# Nanobody mutations on the helical face of GreAB

The nanobody covered a helical surface in the N-terminal half of the transcription elongation factor GreAB from Oceanospirillales. Two stretches of helix formed the site, mixing hydrophobic side chains with glutamates, arginines and uncharged polar residues.

Target sequence: MNKKQLTDQIVSQLQADLEVNIEAANEAREAAVHDESVPETQYDTLGLEASYLAQGQSKRVEELEMNLADYRNMIMREFDQSTALGLSALVTLENEQGEEKHLFIGPAGGGIHIDFESYTVIVITPEAPIGAALIGRHCGDSVALPQGEFEITAVS

Starting nanobody: QVQLVESGGGLVQAGGTLKLSCAASGSTSGIVVMAWYRQAPGKQRELVASILSLGYTNYADSVKGRFTISKDNAENTLYLRMNSLKPEDTAVYYCKAYTRRDGLFYGYWGQGTQVTVSS

Predicted structure:
């Protein structure tokens, strides 16, 4: 439907995750410095553990910053039956049982679930197995996924 | 080592508009995110809006469509334009910044500015 609204929600979730990780990294740093009730020898050990946690969360922040930059730089394309699938495609897959999957091919954030109107959109990347299977295909094509055979029934 | 000073609060009629400012000074080059929080009497401080150094913004559901966060990087000033104000928006509004320095994160708060919306 409205892909700008969809990507805004993806970005909003990435930004929320980033801010959570920044807050957690700050809290871990403060815990390493301010716990005066801990014996001196135990303080050195707890401080080192808190420092490792702060470092890990700072690396996650860097990853999320790169993911957000990827969305900022992404060109939003329009897809129809004549267009080969690629970045920014919103794709509907359907199997023989009529089960639908709604996928957005994004530059980052694989696995994010966005509730969008009456259905859930799952973000996939071109590097993920499902993304690699979809890139270059067209509406009407069949794709074999681990969950079975699906047809591409809609693109936008 | 970042100092934040809010201004622009005041008394306004419901439906009115205010623009808050937060001037950042000191070691501002490491700022990763800036945000507006608010605290109503007897309530916990809550996030209103945030902006990343990349320019992405996020808003609390209660203010979406009415408030706009922005930043002037040349002036190191954070703004919050508040339109269609409601009595429920009455609170002390605080500016917050997180900086990154040597792989660590540091949080800084301003002292707050009062916004009062009369019915």
């Amino acid at each position: 439907m409205n892909k700008k609204q969809l990507t805004d929600q993806i970005v909003s979730q990435l930004q929320a995750d980033l801010e959570v990780n920044i807050e957690a990294a700050n809290e871990a740093r403060e815990a390493a410095v301010h716990d005066e009730s801990v014996p001196e020898t135990q303080y050195d050990t707890l401080g080192l553990e808190a420092s490792y946690l702060a470092q890990g969360q700072s690396k996650r922040v860097e990853e999320l910053e790169m993911n957000l930059a990827d969305y900022r730089n992404m060109i939003m394309r329009e897809f129809d039956q004549s267009t080969a699938l690629g970045l920014s495609a919103l794709v509907t897959l359907e199997n023989e049982q009529g089960e639908e999957k709604h996928l957005f091919i994004g530059p980052a954030g694989g696995g994010i679930h966005i509730d969008f109107e009456s259905y859930t959109v799952i973000v996939i990347t071109p590097e993920a197995p499902i993304g690699a299977a979809l890139i270059g295909r067209h509406c009407g094509d069949s794709v074999a996924l681990p969950q079975g055979e699906f047809e591409i029934t809609a693109v936008s | 080592q970042v100092q934040l000073v809010e201004s622009g609060g005041g008394l306004v009629q419901a439906g009115g508009t205010l623009k808050l400012s937060c001037a950042a000074s000191g070691s501002t080059s490491g700022i990763v995110v800036m945000a507006w929080y608010r605290q109503a009497p007897g309530k916990q401080r809550e996030l209103v809006a945030s902006i990343l150094s990349l320019g992405y913004t996020n808003y609390a559901d209660s203010v979406k469509g009415r408030f706009t966060i922005s930043k002037d990087n040349a002036e190191n000033t954070l703004y919050l334009r508040m339109n269609s104000l409601k009595p429920e928006d009455t609170a002390v509004y605080y500016c917050k910044a997180y900086t990154r320095r040597d792989g660590l994160f540091y949080g800084y708060w301003g002292q707050g500015t009062q916004v009062t919306v009369s019915s």

All structures were computed, and effects on binding were inferred from those models rather than measured. Residues are numbered sequentially along each chain, without an antibody numbering scheme. Every mutation was made in the nanobody, and each variant was compared with the working design, the best one up to that point.

## Arginine in place of Tyr106

Tyr106 in CDR3 rested against the target's Arg29. With arginine there, predicted binding was greatly reduced, and tyrosine was kept. The variant could not be placed on the target with confidence. Exchanging an aromatic ring for a positive charge beside another arginine may have turned favorable packing into repulsion.

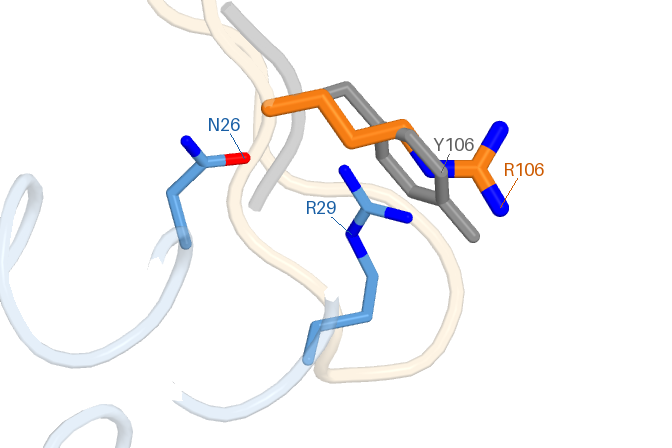
Arginine in place of Tyr106, overlaid on the earlier pose near target Asn26 and Arg29, with the old side chain gray, the new one orange and target residues blue. The close-ups each come from a single predicted structure, whose polar contacts are dashed; the text counts only contacts that most of the models share.

## Asparagine in place of Tyr98

Tyr98 in CDR3 lay across the target's Ile22, Glu23 and Asn26. Asparagine increased predicted affinity by a large margin, and this variant became the working design. Asn98 still touched Ile22 and now hydrogen-bonded to Glu23, while the nanobody's Lys96 gained a salt bridge to the same glutamate. The smaller, polar side chain probably suited the carboxylate better and left room for the lysine to reach it.

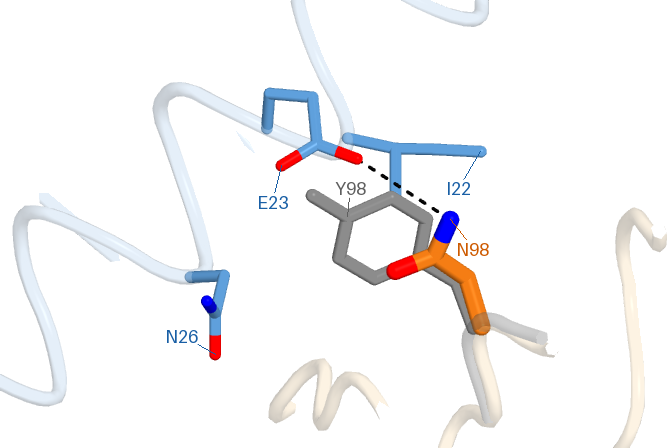
Asparagine in place of Tyr98, with target Ile22, Glu23 and Asn26.

## Leucine in place of Gly107

Gly107 in CDR3 only grazed the target's Asn26. Leucine was predicted to be very damaging and was not adopted. No reliable bound arrangement emerged, so the cause was uncertain. The loop may have needed glycine's backbone freedom, or lacked space for a side chain.

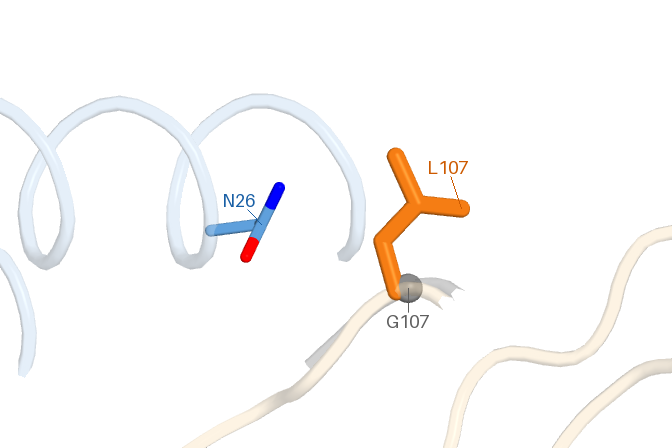
Leucine in place of Gly107, overlaid on the earlier pose beside target Asn26.

## Glutamate in place of Gly107

The same glycine, at the fringe of the target's Asn26, was next exchanged for glutamate. Predicted binding again fell sharply, and glycine stayed. This complex was also too uncertain to interpret. Similar results from hydrophobic and charged replacements suggested a constraint on space or backbone shape, more than on polarity.

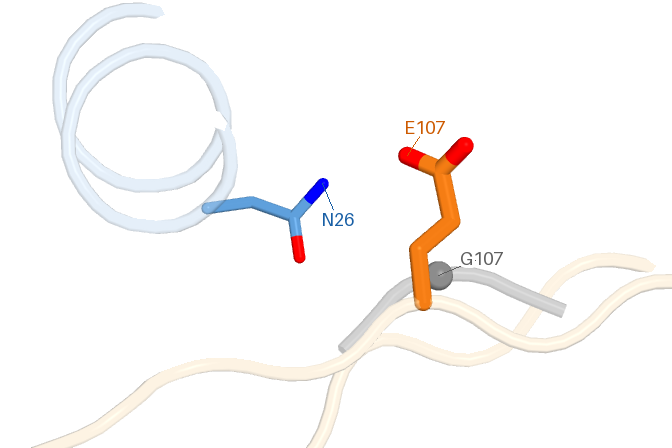
Glutamate in place of Gly107, beside target Asn26.

## Leucine in place of Tyr56

Tyr56 in CDR2 packed against the target's Val11, Leu68 and Arg72 and hydrogen-bonded to the backbone of the latter two. Leucine was predicted to weaken binding severely, so the working design stood. The modelling did not settle on a dependable complex. Although hydrophobic, leucine lacks the flat ring and hydroxyl that probably allowed tyrosine to bridge the two helical stretches.

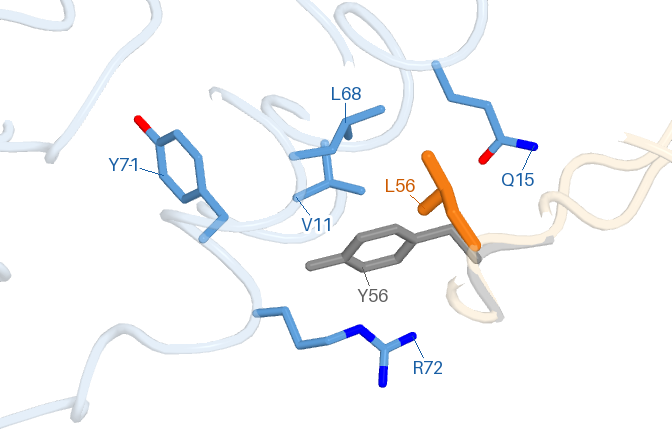
Leucine in place of Tyr56, overlaid on the earlier pose among target Val11, Gln15, Leu68, Tyr71 and Arg72.

## Leucine in place of Phe105

Phe105 in CDR3 sat among the target's Ile22, Ala25, Ser58 and Val61, with a backbone hydrogen bond to Arg29. Predicted affinity decreased with leucine, which was set aside. Leu105 kept these contacts except the one with Ile22.

Elsewhere, the nanobody's Val32, Val33 and Tyr37 gained contacts with target Glu65, Ile22 and Glu23, respectively. Its Ser50 and Leu52 lost their hold on target Gln15, and its Asn58 lost a hydrogen bond to target Ser12. The smaller side chain may have filled the hydrophobic patch less well and let the nanobody shift.

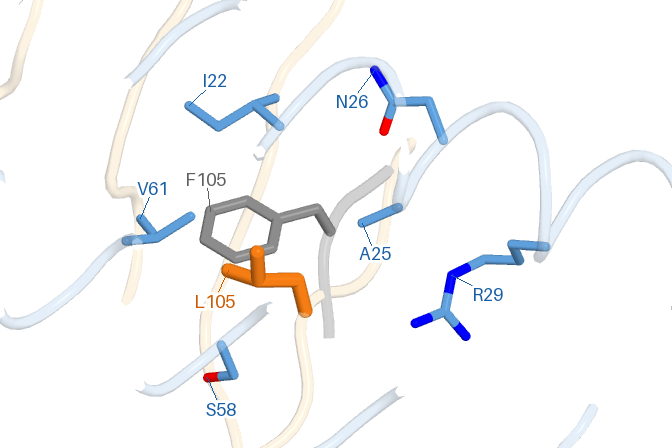
Leucine in place of Phe105, with target Ile22, Ala25, Arg29, Ser58 and Val61.

## Isoleucine in place of Val32

Val32 in CDR1 made only glancing contact with the target's Ile22 and Glu65. Isoleucine left predicted binding essentially unchanged, and valine was retained. Ile32 packed against target Ile22, but the nanobody's Leu54 lost its contact with target Leu68. The gain and loss may have offset each other.

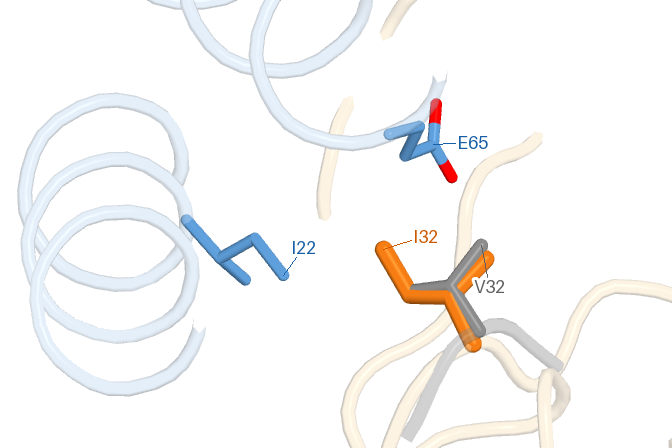
Isoleucine in place of Val32, with target Ile22 and Glu65.

## Lysine in place of Arg100

Arg100 in CDR3 formed a salt bridge with the target's Glu65. Lysine was predicted to be strongly harmful and was not carried forward. Lys100 paired with target Glu62 instead, and the nanobody's Asn58 lost its contacts with target Ser12 and Gln15. Charge alone was apparently insufficient: arginine's reach and broad guanidinium group may have held a register that also suited CDR2.

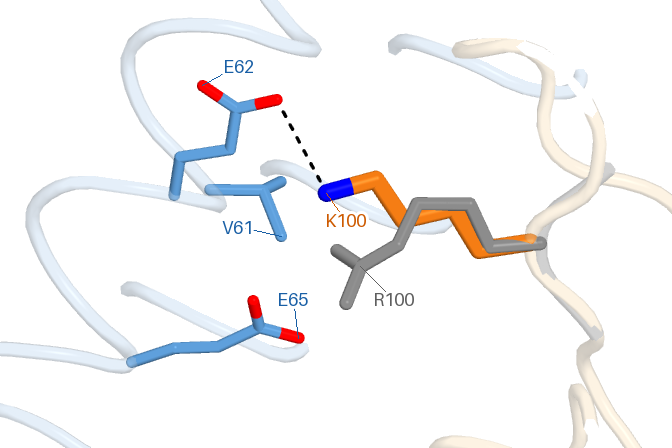
Lysine in place of Arg100, with target Val61, Glu62 and Glu65.

## Arginine in place of Asn58

The nanobody's Asn58, in CDR2, hydrogen-bonded to the target's Ser12 and lay against Gln15. Arginine improved predicted binding and joined Asn98 in the working design. Arg58 gave up the hydrogen bond but packed along target Ser12, Gln15 and Ala16 and formed a salt bridge with Glu19. Its long side chain seemed to serve twice, covering more helix and delivering a positive charge to an acidic residue.

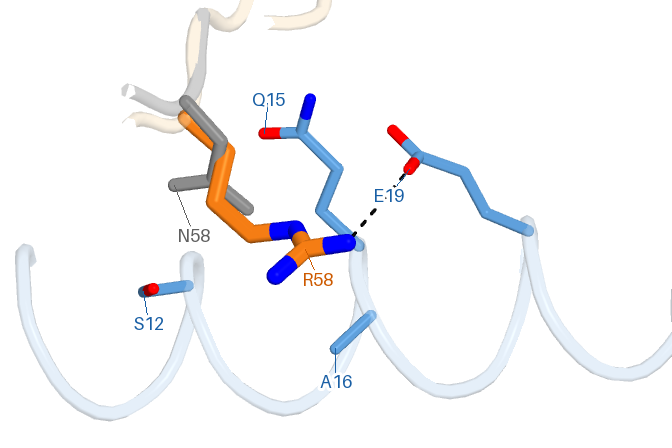
Arginine in place of Asn58, with target Ser12, Gln15, Ala16 and Glu19.

## Tyrosine in place of Phe105

Phe105 still occupied the patch formed by target Ile22, Ala25, Ser58 and Val61. Tyrosine was predicted to be tolerated, with no clear advantage, so phenylalanine remained. Tyr105 reproduced all of that packing and the backbone hydrogen bond to target Arg29. Together with the leucine variant, this suggested that the aromatic ring mattered and an added hydroxyl contributed little.

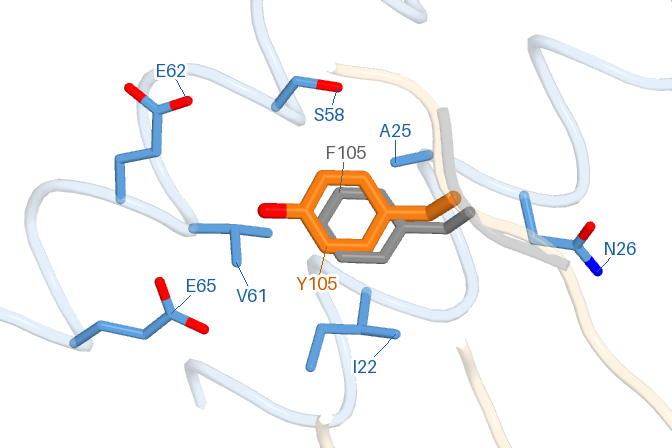
Tyrosine in place of Phe105, with target Ile22, Ala25, Ser58 and Val61.

## Histidine in place of Val32

Val32, lightly brushing the target's Ile22 and Glu65, was this time changed to histidine. Predicted affinity decreased steeply, and the mutation was dropped. His32 packed against Glu65 and hydrogen-bonded to it, while the nanobody's Val33 lost contact with target Glu19. These changes did not readily explain so large an effect. A polar ring may have fitted poorly where either branched aliphatic residue was acceptable.

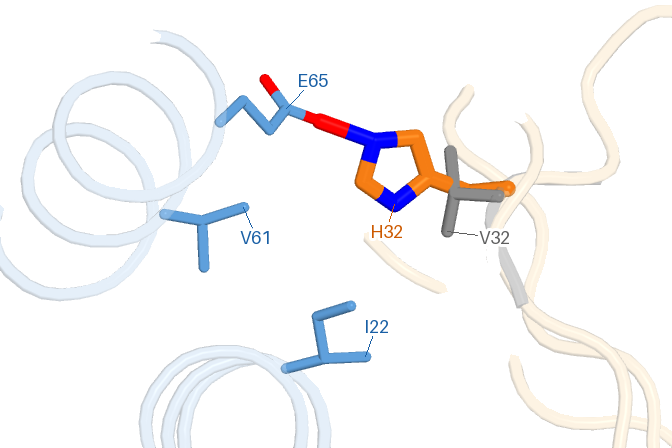
Histidine in place of Val32, with target Ile22, Val61 and Glu65.

## Valine in place of Arg58

The nanobody's Arg58 ran along target Ser12, Gln15 and Ala16 and paired with Glu19. Valine greatly reduced predicted binding, so arginine was kept. Val58 touched only Gln15. Short and nonpolar, it could supply neither arginine's salt bridge nor the earlier asparagine's hydrogen bond, which probably accounted for the loss.

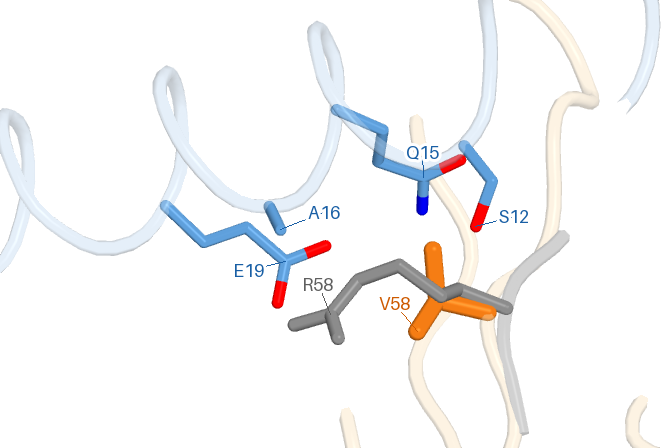
Valine in place of Arg58, with target Ser12, Gln15, Ala16 and Glu19.

## Alanine in place of Tyr56

Besides its contacts with target Val11, Leu68 and Arg72, Tyr56 now made a hydrogen bond from its backbone to target Gln15. Alanine was predicted to weaken binding, and tyrosine stayed. Ala56 preserved only the backbone bond. The nanobody's Leu54 also lost its backbone hydrogen bond to target Arg72, although Gly107 gained one to target Asn26.

Both replacements at position 56 pointed to the value of the ring and hydroxyl. The contacts did not explain why alanine cost less than leucine, which had been tried in an earlier working design.

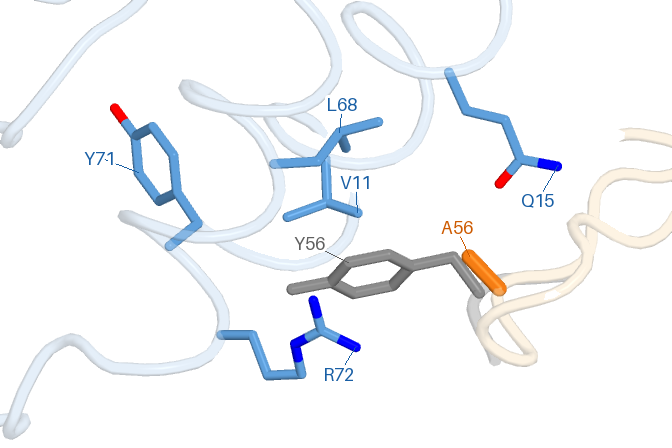
Alanine in place of Tyr56, with target Val11, Gln15, Leu68, Tyr71 and Arg72.

## Lysine in place of Ile51

Ile51 in CDR2 had only marginal contact with the target's Gln15. Lysine was predicted to be harmless but no better, and the working design did not change. Lys51 found no consistent partner on the target, so its charge probably had little bearing on the interface.

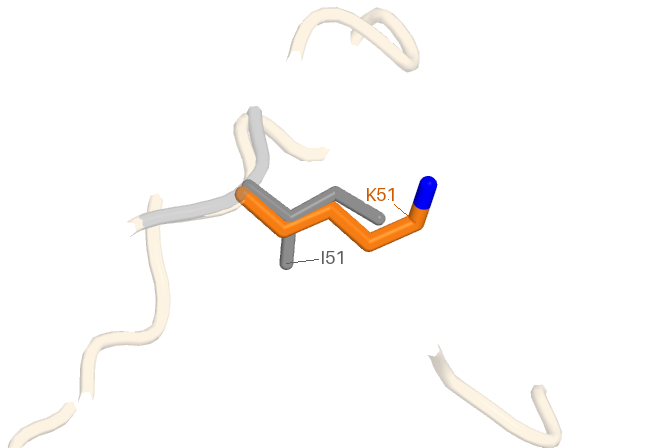
Lysine in place of Ile51, with no target residue near enough to be drawn.

## Tyrosine in place of Leu52

Leu52 in CDR2 nestled against the target's Gln15 and Leu18. Tyrosine was predicted to be highly damaging, and leucine was retained. The variant yielded no trustworthy binding geometry. One possibility was that the longer, rigid side chain crowded a space that leucine already filled.

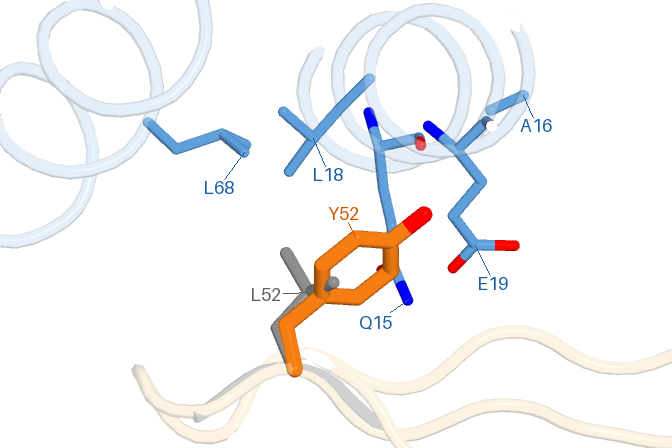
Tyrosine in place of Leu52, overlaid on the earlier pose with target Gln15, Leu18, Glu19 and Leu68.

## Asparagine in place of Ser50

Ser50 in CDR2 hydrogen-bonded to the target's Gln15 and Glu19. Predicted binding was reduced with asparagine, so serine remained. Asn50 bonded to both partners, but the nanobody's Val33 no longer packed against target Glu19. The bulkier amide may have preserved the hydrogen bonds at the expense of a close fit nearby.

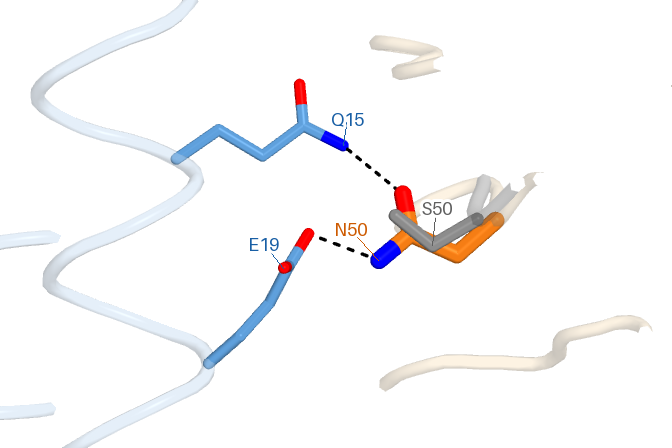
Asparagine in place of Ser50, with target Gln15 and Glu19.

## The final design

The best design carried asparagine in place of Tyr98 and arginine in place of Asn58. Its predicted binding was greatly improved over the starting nanobody, and its interface was modelled with moderate confidence.

Final nanobody: QVQLVESGGGLVQAGGTLKLSCAASGSTSGIVVMAWYRQAPGKQRELVASILSLGYTRYADSVKGRFTISKDNAENTLYLRMNSLKPEDTAVYYCKANTRRDGLFYGYWGQGTQVTVSS

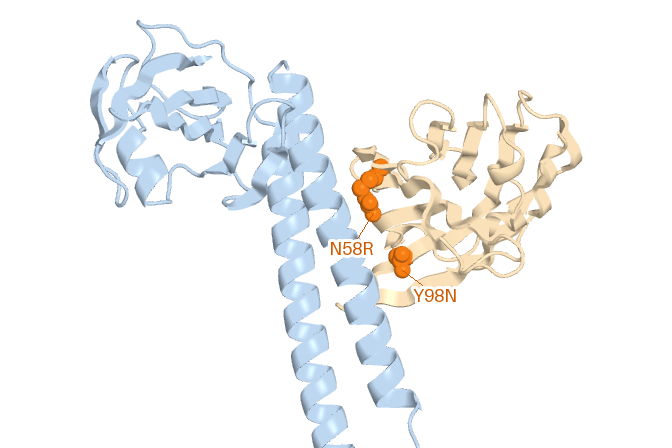
The whole final complex, with the target pale blue, the nanobody pale orange and the side chains that differ from the start as orange spheres.

## What this target wants from a binder

The predictions favored well-placed partners for the target's glutamates. The nanobody's Arg58 and small Ser50 served Glu19, its Asn98 and Lys96 served Glu23, and its Arg100 served Glu65.

They also favored aromatic rings at three nanobody positions: tyrosine at 56 against target Val11, Leu68 and Arg72; phenylalanine or tyrosine at 105 against target Ile22, Ala25 and Val61; and tyrosine at 106 against target Arg29. Leucine suited nanobody position 52, valine or isoleucine suited 32, and glycine suited 107. Position 51 accepted lysine without benefit.

The models argued against adding bulk at 50, 52 or 107, removing those aromatic rings, shortening Arg58, or placing histidine at 32. They also disfavored a positive charge at 106, facing target Arg29, and lysine as a stand-in for Arg100. A new hydrogen bond or salt bridge did not by itself improve predicted binding, which seemed to depend as much on preserving the surrounding fit.